Side-chain swaps in an antibody Fv designed against a Myxococcales acyl-CoA thioesterase

Target, the acyl-CoA thioesterase: MSTEHPFHIEIPVAWGDMDAFGHVNNTIYLRWFESARIAFFGAVQIPHRDVAQTEAPILARTSCTFELPLTYPDTVRVQCTIGRVGTKSFTMLYEVHSERHGRRAAQGDGVIVWYDYASACTMPLPEPLRQRLAEHEVE

Starting Fv: VH: EVQLVESGGGLVQPGGSLRLSCAASGFTIRFRNINWVRQAPGKGLEWVGFIISGDNGDTTEYSTSVKGRFTISRDNSKNTLYLQMNSLRAEDTAVYYCARRYFTTGLHFWGQGTLVTVSS VL: DIQMTQSPSSLSASVGDRVTITCRASSSISYMHWYQQKPGKAPKLLIYDTSKLQSGVPSRFSGSGSGTDYTLTISSLQPEDFATYYCQQDYGERLTFGQGTKLEIK

Computed backbone of the complex, before any changes:
């Protein structure tokens, strides 16, 4: 599967996303990453955590590099691809693209670990999930 | 399917005014970056300006050749953009296109254009 | 504003030829787009983000470049490729086009 058309979502910038400095607050970018991540989990069939399903992903770390301050009005395209896939974890790669400016405004990543919430331990990625993740790998 | 349809072109005398329309279908114009681009007969493409609209206001930009004379506006209830052209000059004679930019992919969708002729 | 200079301004070529069109920006840019326009028609996006093919564009079209220098290449010219080609940058909200390259049959 080519990553020339990566998975993405589109989010209108809200007026209230801006802070007193007159730009979208840096914490909003992490919320945008989360929205894209949750949508991506749906696309790769990661089940909701509940009483019967105790294995689920957990975010171990995330980072964001800010390249262009954004303001209202705008729309962002938040796209994600898969970088490294390990035994128990995988890395999601994010980019935030501005409709208004026609440029990338931010990039970042997140490390996702497969976790059993009942036993409080990490687990290997299920093989069907590994196969679905491979369809979204950068390399 | 995304479509953009320009209308309102015609013959106008120098110093006159004309309003062009760009009717959009297949998407809602709110929060989208929509551009006007023109092409004089036998010449290349020239960017005229853009609008991106929100709930409480719009942002516009214009090329230096038209700033102060042209105004881009919208009517969300009709899903339509307008180009108000005032103080028209012979060099404003062109086919006028509206075109939607889609993030970093450039001008992805174009209308078929409407001809404006500024002549005595 | 960033100025875009295309070379050549016109070009005659035969079916099957390899054709290269260049575009130089007056300062460094990150994104270059390429359009094809046939007489009486609206421009059509061919290449976006320097090297990515728009859906439905044949693989004989390719783009490359960085900084100030960008190219569009047609590896084996076909009859339907005779048209005018434009480069365009949109870094920083304001768009600029190259002056165009007219590609004619020899």
């Amino acid at each position: 599967m080519s990553t020339e058309h990566p998975f993405h979502i589109e989010i209108p910038v809200a007026w209230g996303d801006m802070d007193a400095f007159g730009h979208v607050n840096n914490t909003i970018y992490l919320r945008w990453f989360e929205s894209a991540r949750i949508a991506f989990f749906g696309a790769v069939q990661i089940p909701h955590r509940d009483v019967a399903q105790t294995e689920a992903p957990i975010l171990a770390r995330t980072s964001c590099t800010f390249e262009l301050p954004l303001t209202y009005p705008d729309t962002v395209r938040v796209q994600c691809t898969i970088g490294r896939v390990g035994t128990k974890s995988f890395t999601m790669l994010y980019e935030v693209h501005s409709e208004r400016h026609g440029r990338r405004a931010a990039q970042g990543d997140g490390v996702i670990v497969w976790y059993d919430y009942a036993s409080a331990c990490t687990m290997p990625l299920p093989e069907p999930l590994r196969q679905r993740l491979a369809e979204h790998e950068v390399e | 399917e995304v479509q953009l349809v320009e209308s309102g072109g015609g013959l106008v005398q120098p110093g006159g005014s004309l309003r062009l329309s760009c009717a959009a279908s297949g998407f809602t114009i709110r929060f989208r970056n929509i551009n006007w681009v023109r092409q004089a007969p036998g010449k290349g493409l020239e960017w005229v300006g853009f609008i991106i609209s929100g709930d409480n206001g719009d942002t516009t930009e214009y090329s230096t050749s038209v700033k102060g004379r042209f105004t881009i506006s919208r009517d969300n209830s009709k899903n339509t953009l307008y180009l108000q052209m005032n103080s028209l000059r012979a060099e404003d004679t062109a086919v006028y296109y509206c075109a939607r930019r889609y993030f970093t992919t450039g001008l992805h969708f174009w209308g078929q254009g409407t001809l404006v002729t500024v002549s005595s | 504003d960033i100025q875009m200079t295309q070379s050549p301004s016109s070009l005659s070529a035969s079916v099957g030829d390899r054709v290269t069109i260049t575009c130089r920006a007056s300062s460094s840019i990150s994104y270059m787009h390429w359009y094809q326009q046939k007489p009486g028609k609206a421009p059509k996006l061919l290449i976006y983000d320097t090297s990515k093919l728009q859906s439905g564009v044949p693989s004989r079209f390719s783009g490359s470049g960085s900084g100030t220098d960008y190219t569009l290449t047609i590896s084996s010219l076909q009859p339907e490729d005779f048209a005018t080609y434009y480069c365009q940058q949109d870094y920083g909200e304001r768009l600029t086009f190259g002056q165009g390259t007219k590609l004619e049959i020899k």

The site spanned target strands bearing Glu10, Pro12, Thr75 to Arg77, His97 and Arg103, and the loops at Tyr72 to Asp74 and Glu99 to His101. Binder residues are marked HC (heavy chain) or LC (light chain) and numbered sequentially along each chain; unmarked residues are the target's. All structures and outcomes were computed rather than measured.

In simulations, the HC R32P/N33G/Y102V mutant bound far less favorably than the starting design. HC Arg32 had formed a salt bridge with Glu10, HC Tyr102 had hydrogen-bonded to that same residue, and HC Asn33 had engaged Glu99 and Arg100. The mutant could not be placed reliably. Stripping these polar side chains probably contributed, although no swap could be blamed individually.

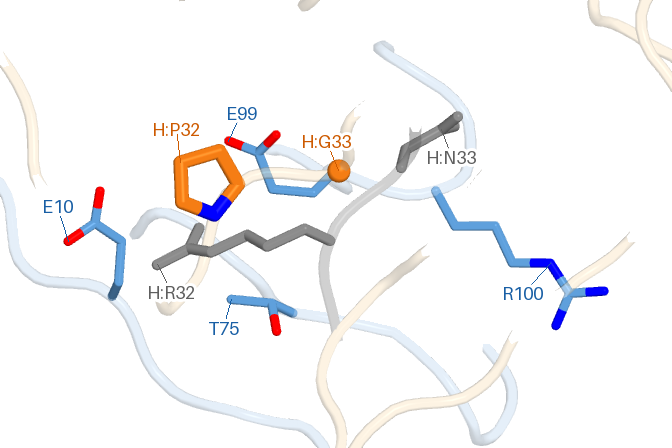
HC N33G and R32P near Glu10, Thr75, Glu99 and Arg100, with old side chains gray, new ones orange and target residues blue. These views use one predicted model apiece and draw its polar contacts as dashes; the text goes by what most predictions agree on, which may be fewer bonds.

With LC D90W, predicted affinity rose, and this mutant became the running best. LC Asp90, in CDR-L3, had only grazed His101 and Gly102, and the tryptophan made no persistent target contact. The contacts did not explain the gain, though shedding a charge at the edge of the interface may have helped.

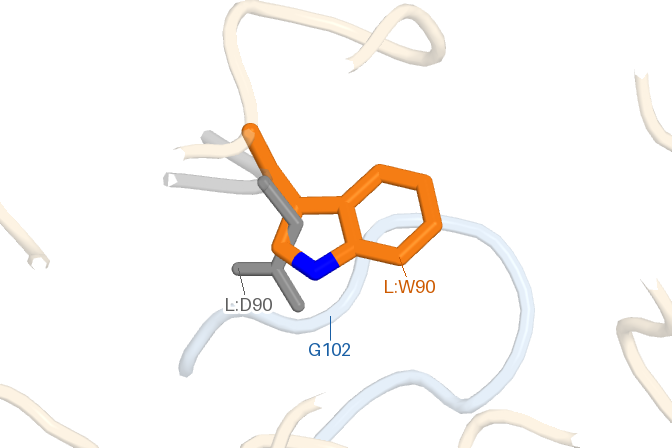
LC D90W near Gly102.

For HC I52R, the computed verdict was a severely impaired binder. The CDR-H2 isoleucine had rested against Pro73 and Arg100, and its replacement left no dependable binding orientation. A long, positive side chain was probably hard to accommodate beside Arg100.

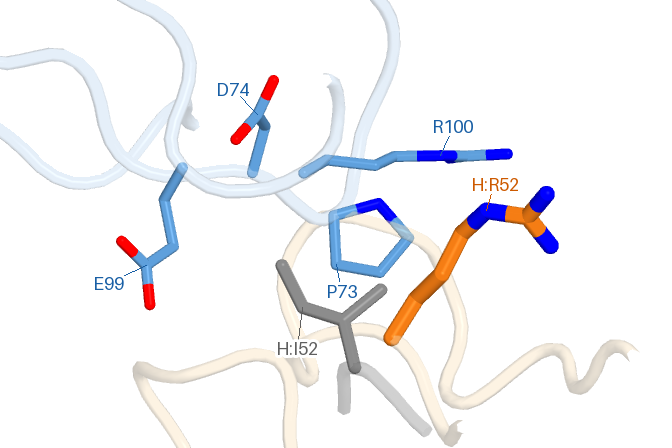
HC I52R near Pro73, Asp74, Glu99 and Arg100, with the mutant overlaid on the earlier pose.

Scoring HC T105E suggested better binding, and the swap was kept. The CDR-H3 threonine had made no lasting contact with the target. Glutamate, longer and negatively charged, reached Arg77 and formed a salt bridge, the likely source of the gain.

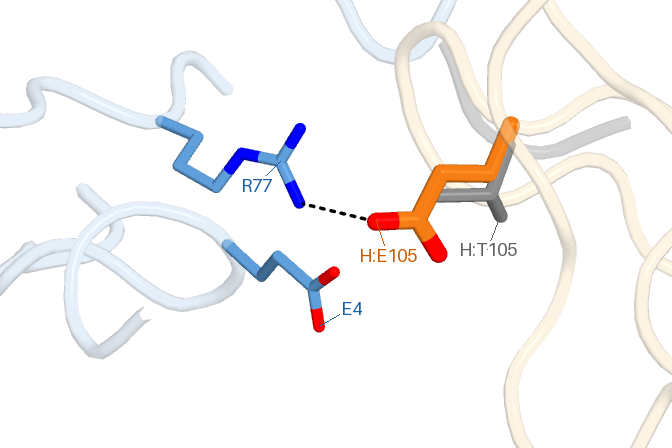
HC T105E near Glu4 and Arg77.

The HC D55G mutant was modelled as binding less favorably than the running best. Glycine preserved the backbone hydrogen bond to Tyr72, and HC Arg32 gained a salt bridge with Glu99. However, HC Phe103 lost its backbone bond to Glu99 and its packing on Ser98, while HC Thr104 left Gly102. A more flexible CDR-H2 may have altered the seating of CDR-H3.

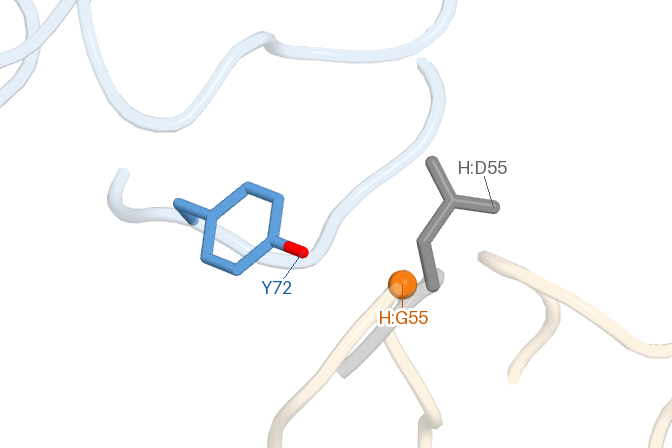
HC D55G near Tyr72.

On combining HC N33S/G57I with LC S30D, predicted affinity increased, and all three swaps were carried forward. HC Ser33 kept the asparagine's backbone bond and packing with Glu99 but gave up Arg100. At positions previously without steady contacts, HC Ile57 laid a hydrophobic side chain against Tyr72 and LC Asp30 formed a salt bridge with Arg103. HC Asn56 lost its backbone bond to Tyr72, and HC Phe103 its contact with Ser98. The benefit could not be apportioned among the swaps.

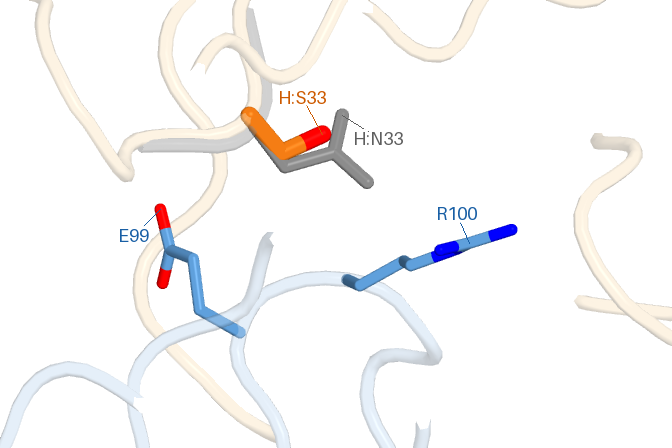
HC N33S near Glu99 and Arg100.

HC F31A/R32H/S33R was predicted to be a much poorer binder. HC Phe31 had packed against Pro12, Tyr72 and Pro73, with a backbone bond to Thr75, and HC Arg32 had paired with Glu10. The Fv now sat differently: HC Ala31 met Ile9 and the Glu10 backbone, HC His32 lay on His8, and HC Arg33 bonded to Thr75 and formed a salt bridge with Glu99. These contacts apparently could not replace the original CDR-H1 arrangement.

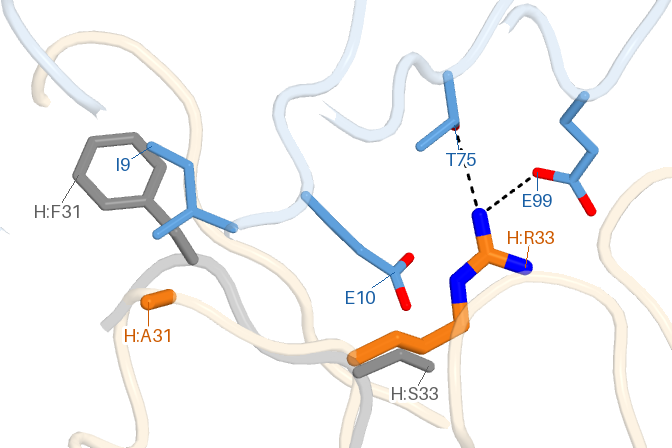
HC F31A and S33R near Ile9, Glu10, Thr75 and Glu99, with the earlier binder overlaid on the mutant's pose.

Scoring HC Y102W indicated essentially unchanged binding, so tyrosine stayed. The hydrogen bond to Glu10 was exchanged for packing of the larger ring against Arg77, seemingly an even trade.

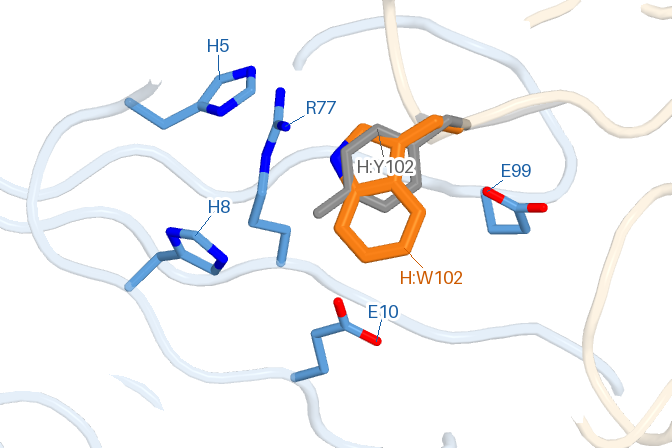
HC Y102W near His5, His8, Glu10, Arg77 and Glu99.

In the modelled complex, HC F103K bound far less favorably than the running best. The phenylalanine had nestled among Glu10, Thr75, Val76, Arg77, His97 and Glu99, with a backbone bond to Glu99; lysine lay against His5 and His8 instead. HC Tyr102 lost Glu10 and HC Thr104 lost Arg77 and His97, despite new contacts from HC Glu105 and LC Glu93. The ring probably anchored CDR-H3 in a way that a flexible, charged chain could not.

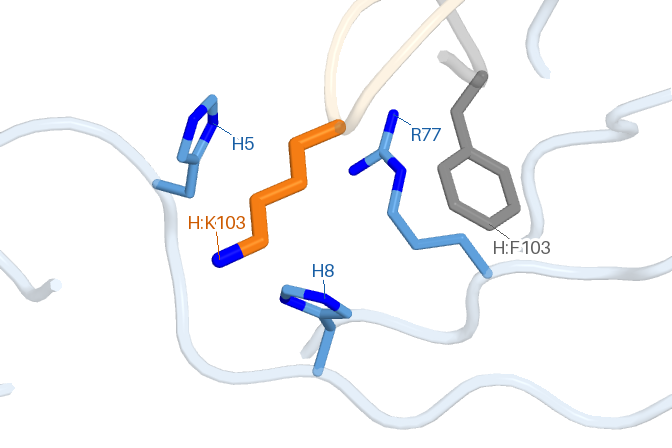
HC F103K near His5, His8 and Arg77, with the earlier binder overlaid on the mutant's pose.

Through LC W90N, computed affinity rose, giving a new running best. Like the tryptophan in its own running-best model, asparagine only brushed His101 and Gly102. Its neighbors changed more: LC Tyr91 gained packing and a hydrogen bond with Arg103, and LC Gly92 bonded backbone to backbone with His101, although HC Thr104 lost a hydrogen bond to Arg77. Both neutral residues had thus outperformed aspartate, and the smaller may have let CDR-L3 settle closer.

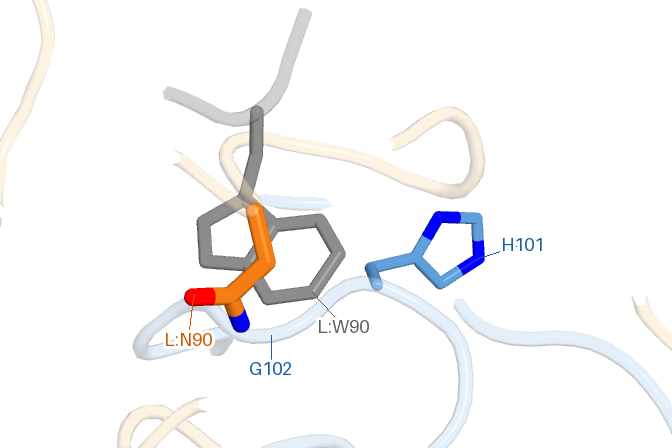
LC W90N near His101 and Gly102.

The computed verdict on HC I57V was an equivalent binder, and isoleucine was retained. Valine still packed against Tyr72, suggesting that either branched hydrophobic side chain sufficed.

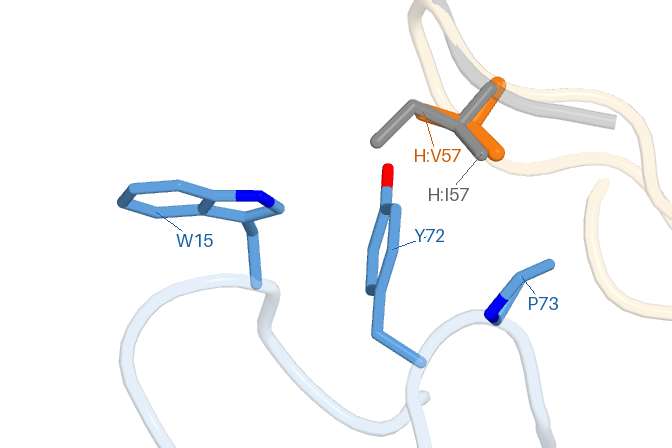
HC I57V near Trp15, Tyr72 and Pro73.

Scoring HC E105R pointed to poorer binding. Glutamate had packed on and hydrogen-bonded to His5 while pairing with Arg77; arginine kept only the hydrogen bond. LC Tyr91 and LC Gly92 also lost their contacts, while LC Asp30 and LC Tyr31 picked up Arg103. Together with the earlier threonine, this suggested that a negative charge best suited the position facing Arg77.

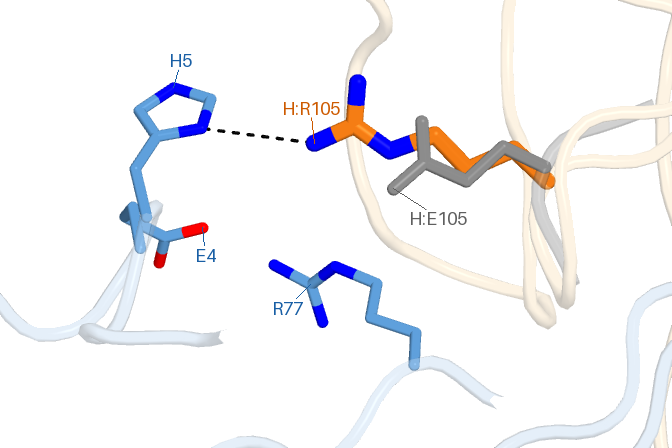
HC E105R near Glu4, His5 and Arg77.

In simulations, HC T59D bound about as favorably as the running best and was not adopted. Aspartate kept the threonine's packing on Arg100 and added a salt bridge. The cost of shedding water may have offset the attraction, particularly as LC Glu93 already paired with that arginine.

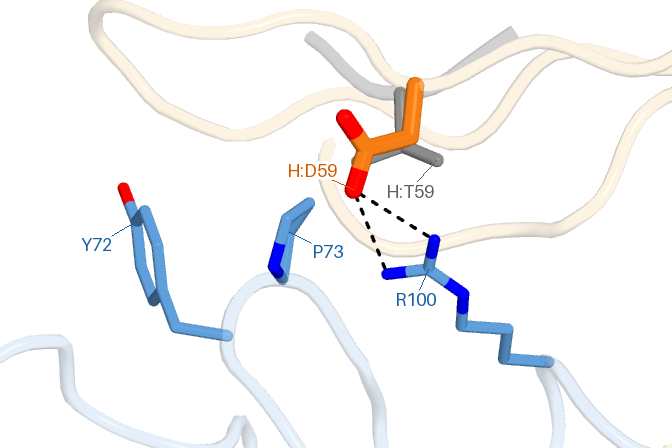
HC T59D near Tyr72, Pro73 and Arg100.

With HC R101Y, predicted affinity fell sharply. The arginine had hydrogen-bonded to the backbone of Arg100, whereas tyrosine merely packed on Gly102. HC Thr104 lost Gly102, and the hydrogen bonds from LC Tyr91 and LC Gly92 disappeared. Gains by HC Ile52, HC Thr104 and LC Asp30 did not compensate. The arginine probably helped hold this target loop against both chains.

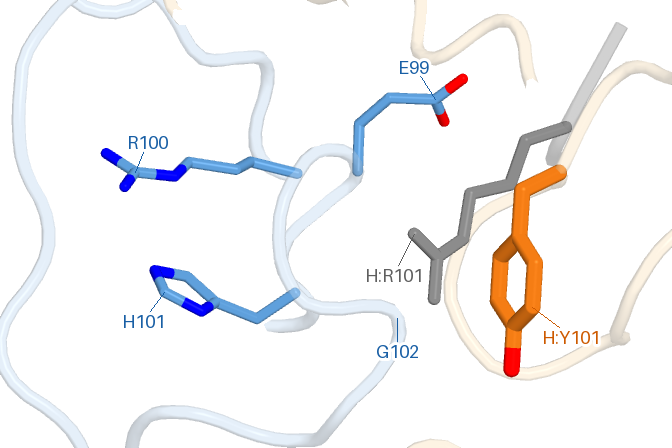
HC R101Y near Glu99, Arg100, His101 and Gly102.

HC N56Q was predicted to be a comparable binder and was not kept. Both amides made only glancing contact with Tyr72. New packing of HC Ile57 on Trp15 and HC Thr59 on Pro73 brought no clear benefit.

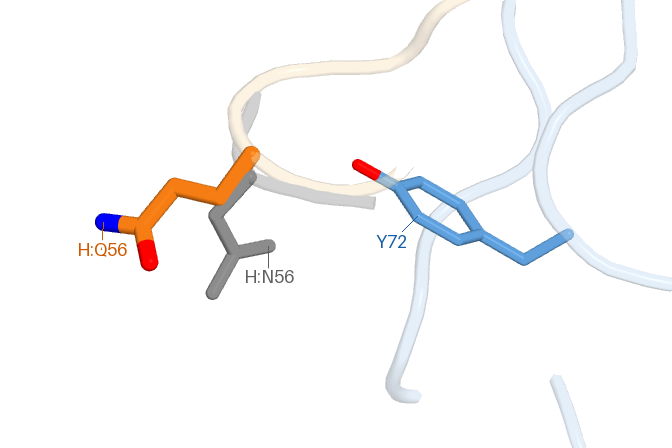
HC N56Q near Tyr72.

The best design overall carried HC N33S/G57I/T105E and LC S30D/D90N. It was predicted to bind far better than the start, through a confidently modelled interface.

Final Fv: VH: EVQLVESGGGLVQPGGSLRLSCAASGFTIRFRSINWVRQAPGKGLEWVGFIISGDNIDTTEYSTSVKGRFTISRDNSKNTLYLQMNSLRAEDTAVYYCARRYFTEGLHFWGQGTLVTVSS VL: DIQMTQSPSSLSASVGDRVTITCRASSSIDYMHWYQQKPGKAPKLLIYDTSKLQSGVPSRFSGSGSGTDYTLTISSLQPEDFATYYCQQNYGERLTFGQGTKLEIK

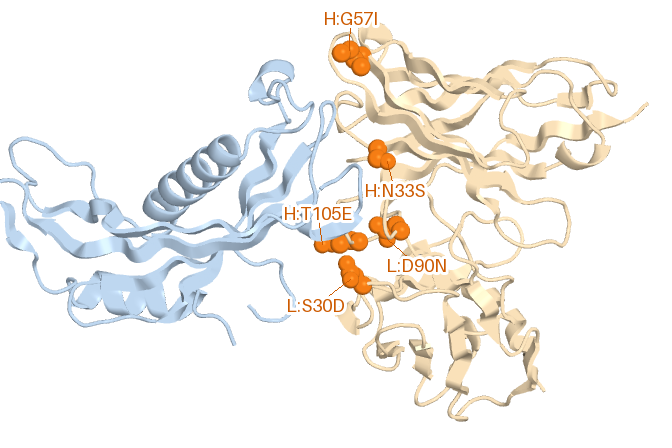
The final complex, with the target pale blue, the binder pale orange and side chains differing from the start as orange spheres.

The predictions favored an interface built on aromatic HC Phe103 against the strands around Thr75 to Arg77 and His97, hydrogen-bonding HC Arg101 at the Arg100 backbone, and hydrophobic HC Ile52 by Pro73. They also favored a carboxylate at HC 105 facing Arg77, and a small neutral amide at LC 90, with LC Tyr91, Gly92 and Glu93 engaging the stretch from Arg100 to Arg103. HC Phe31 on Pro12, Tyr72 and Pro73, and HC Arg32 at Glu10, appeared worth preserving, though they were changed only in groups. There was latitude for tyrosine or tryptophan at HC 102, isoleucine or valine at HC 57, and the alternatives tried at HC 56 and 59. The models disfavored positive charge at HC 52, 103 or 105, tyrosine at HC 101, glycine at HC 55 and aspartate at LC 90.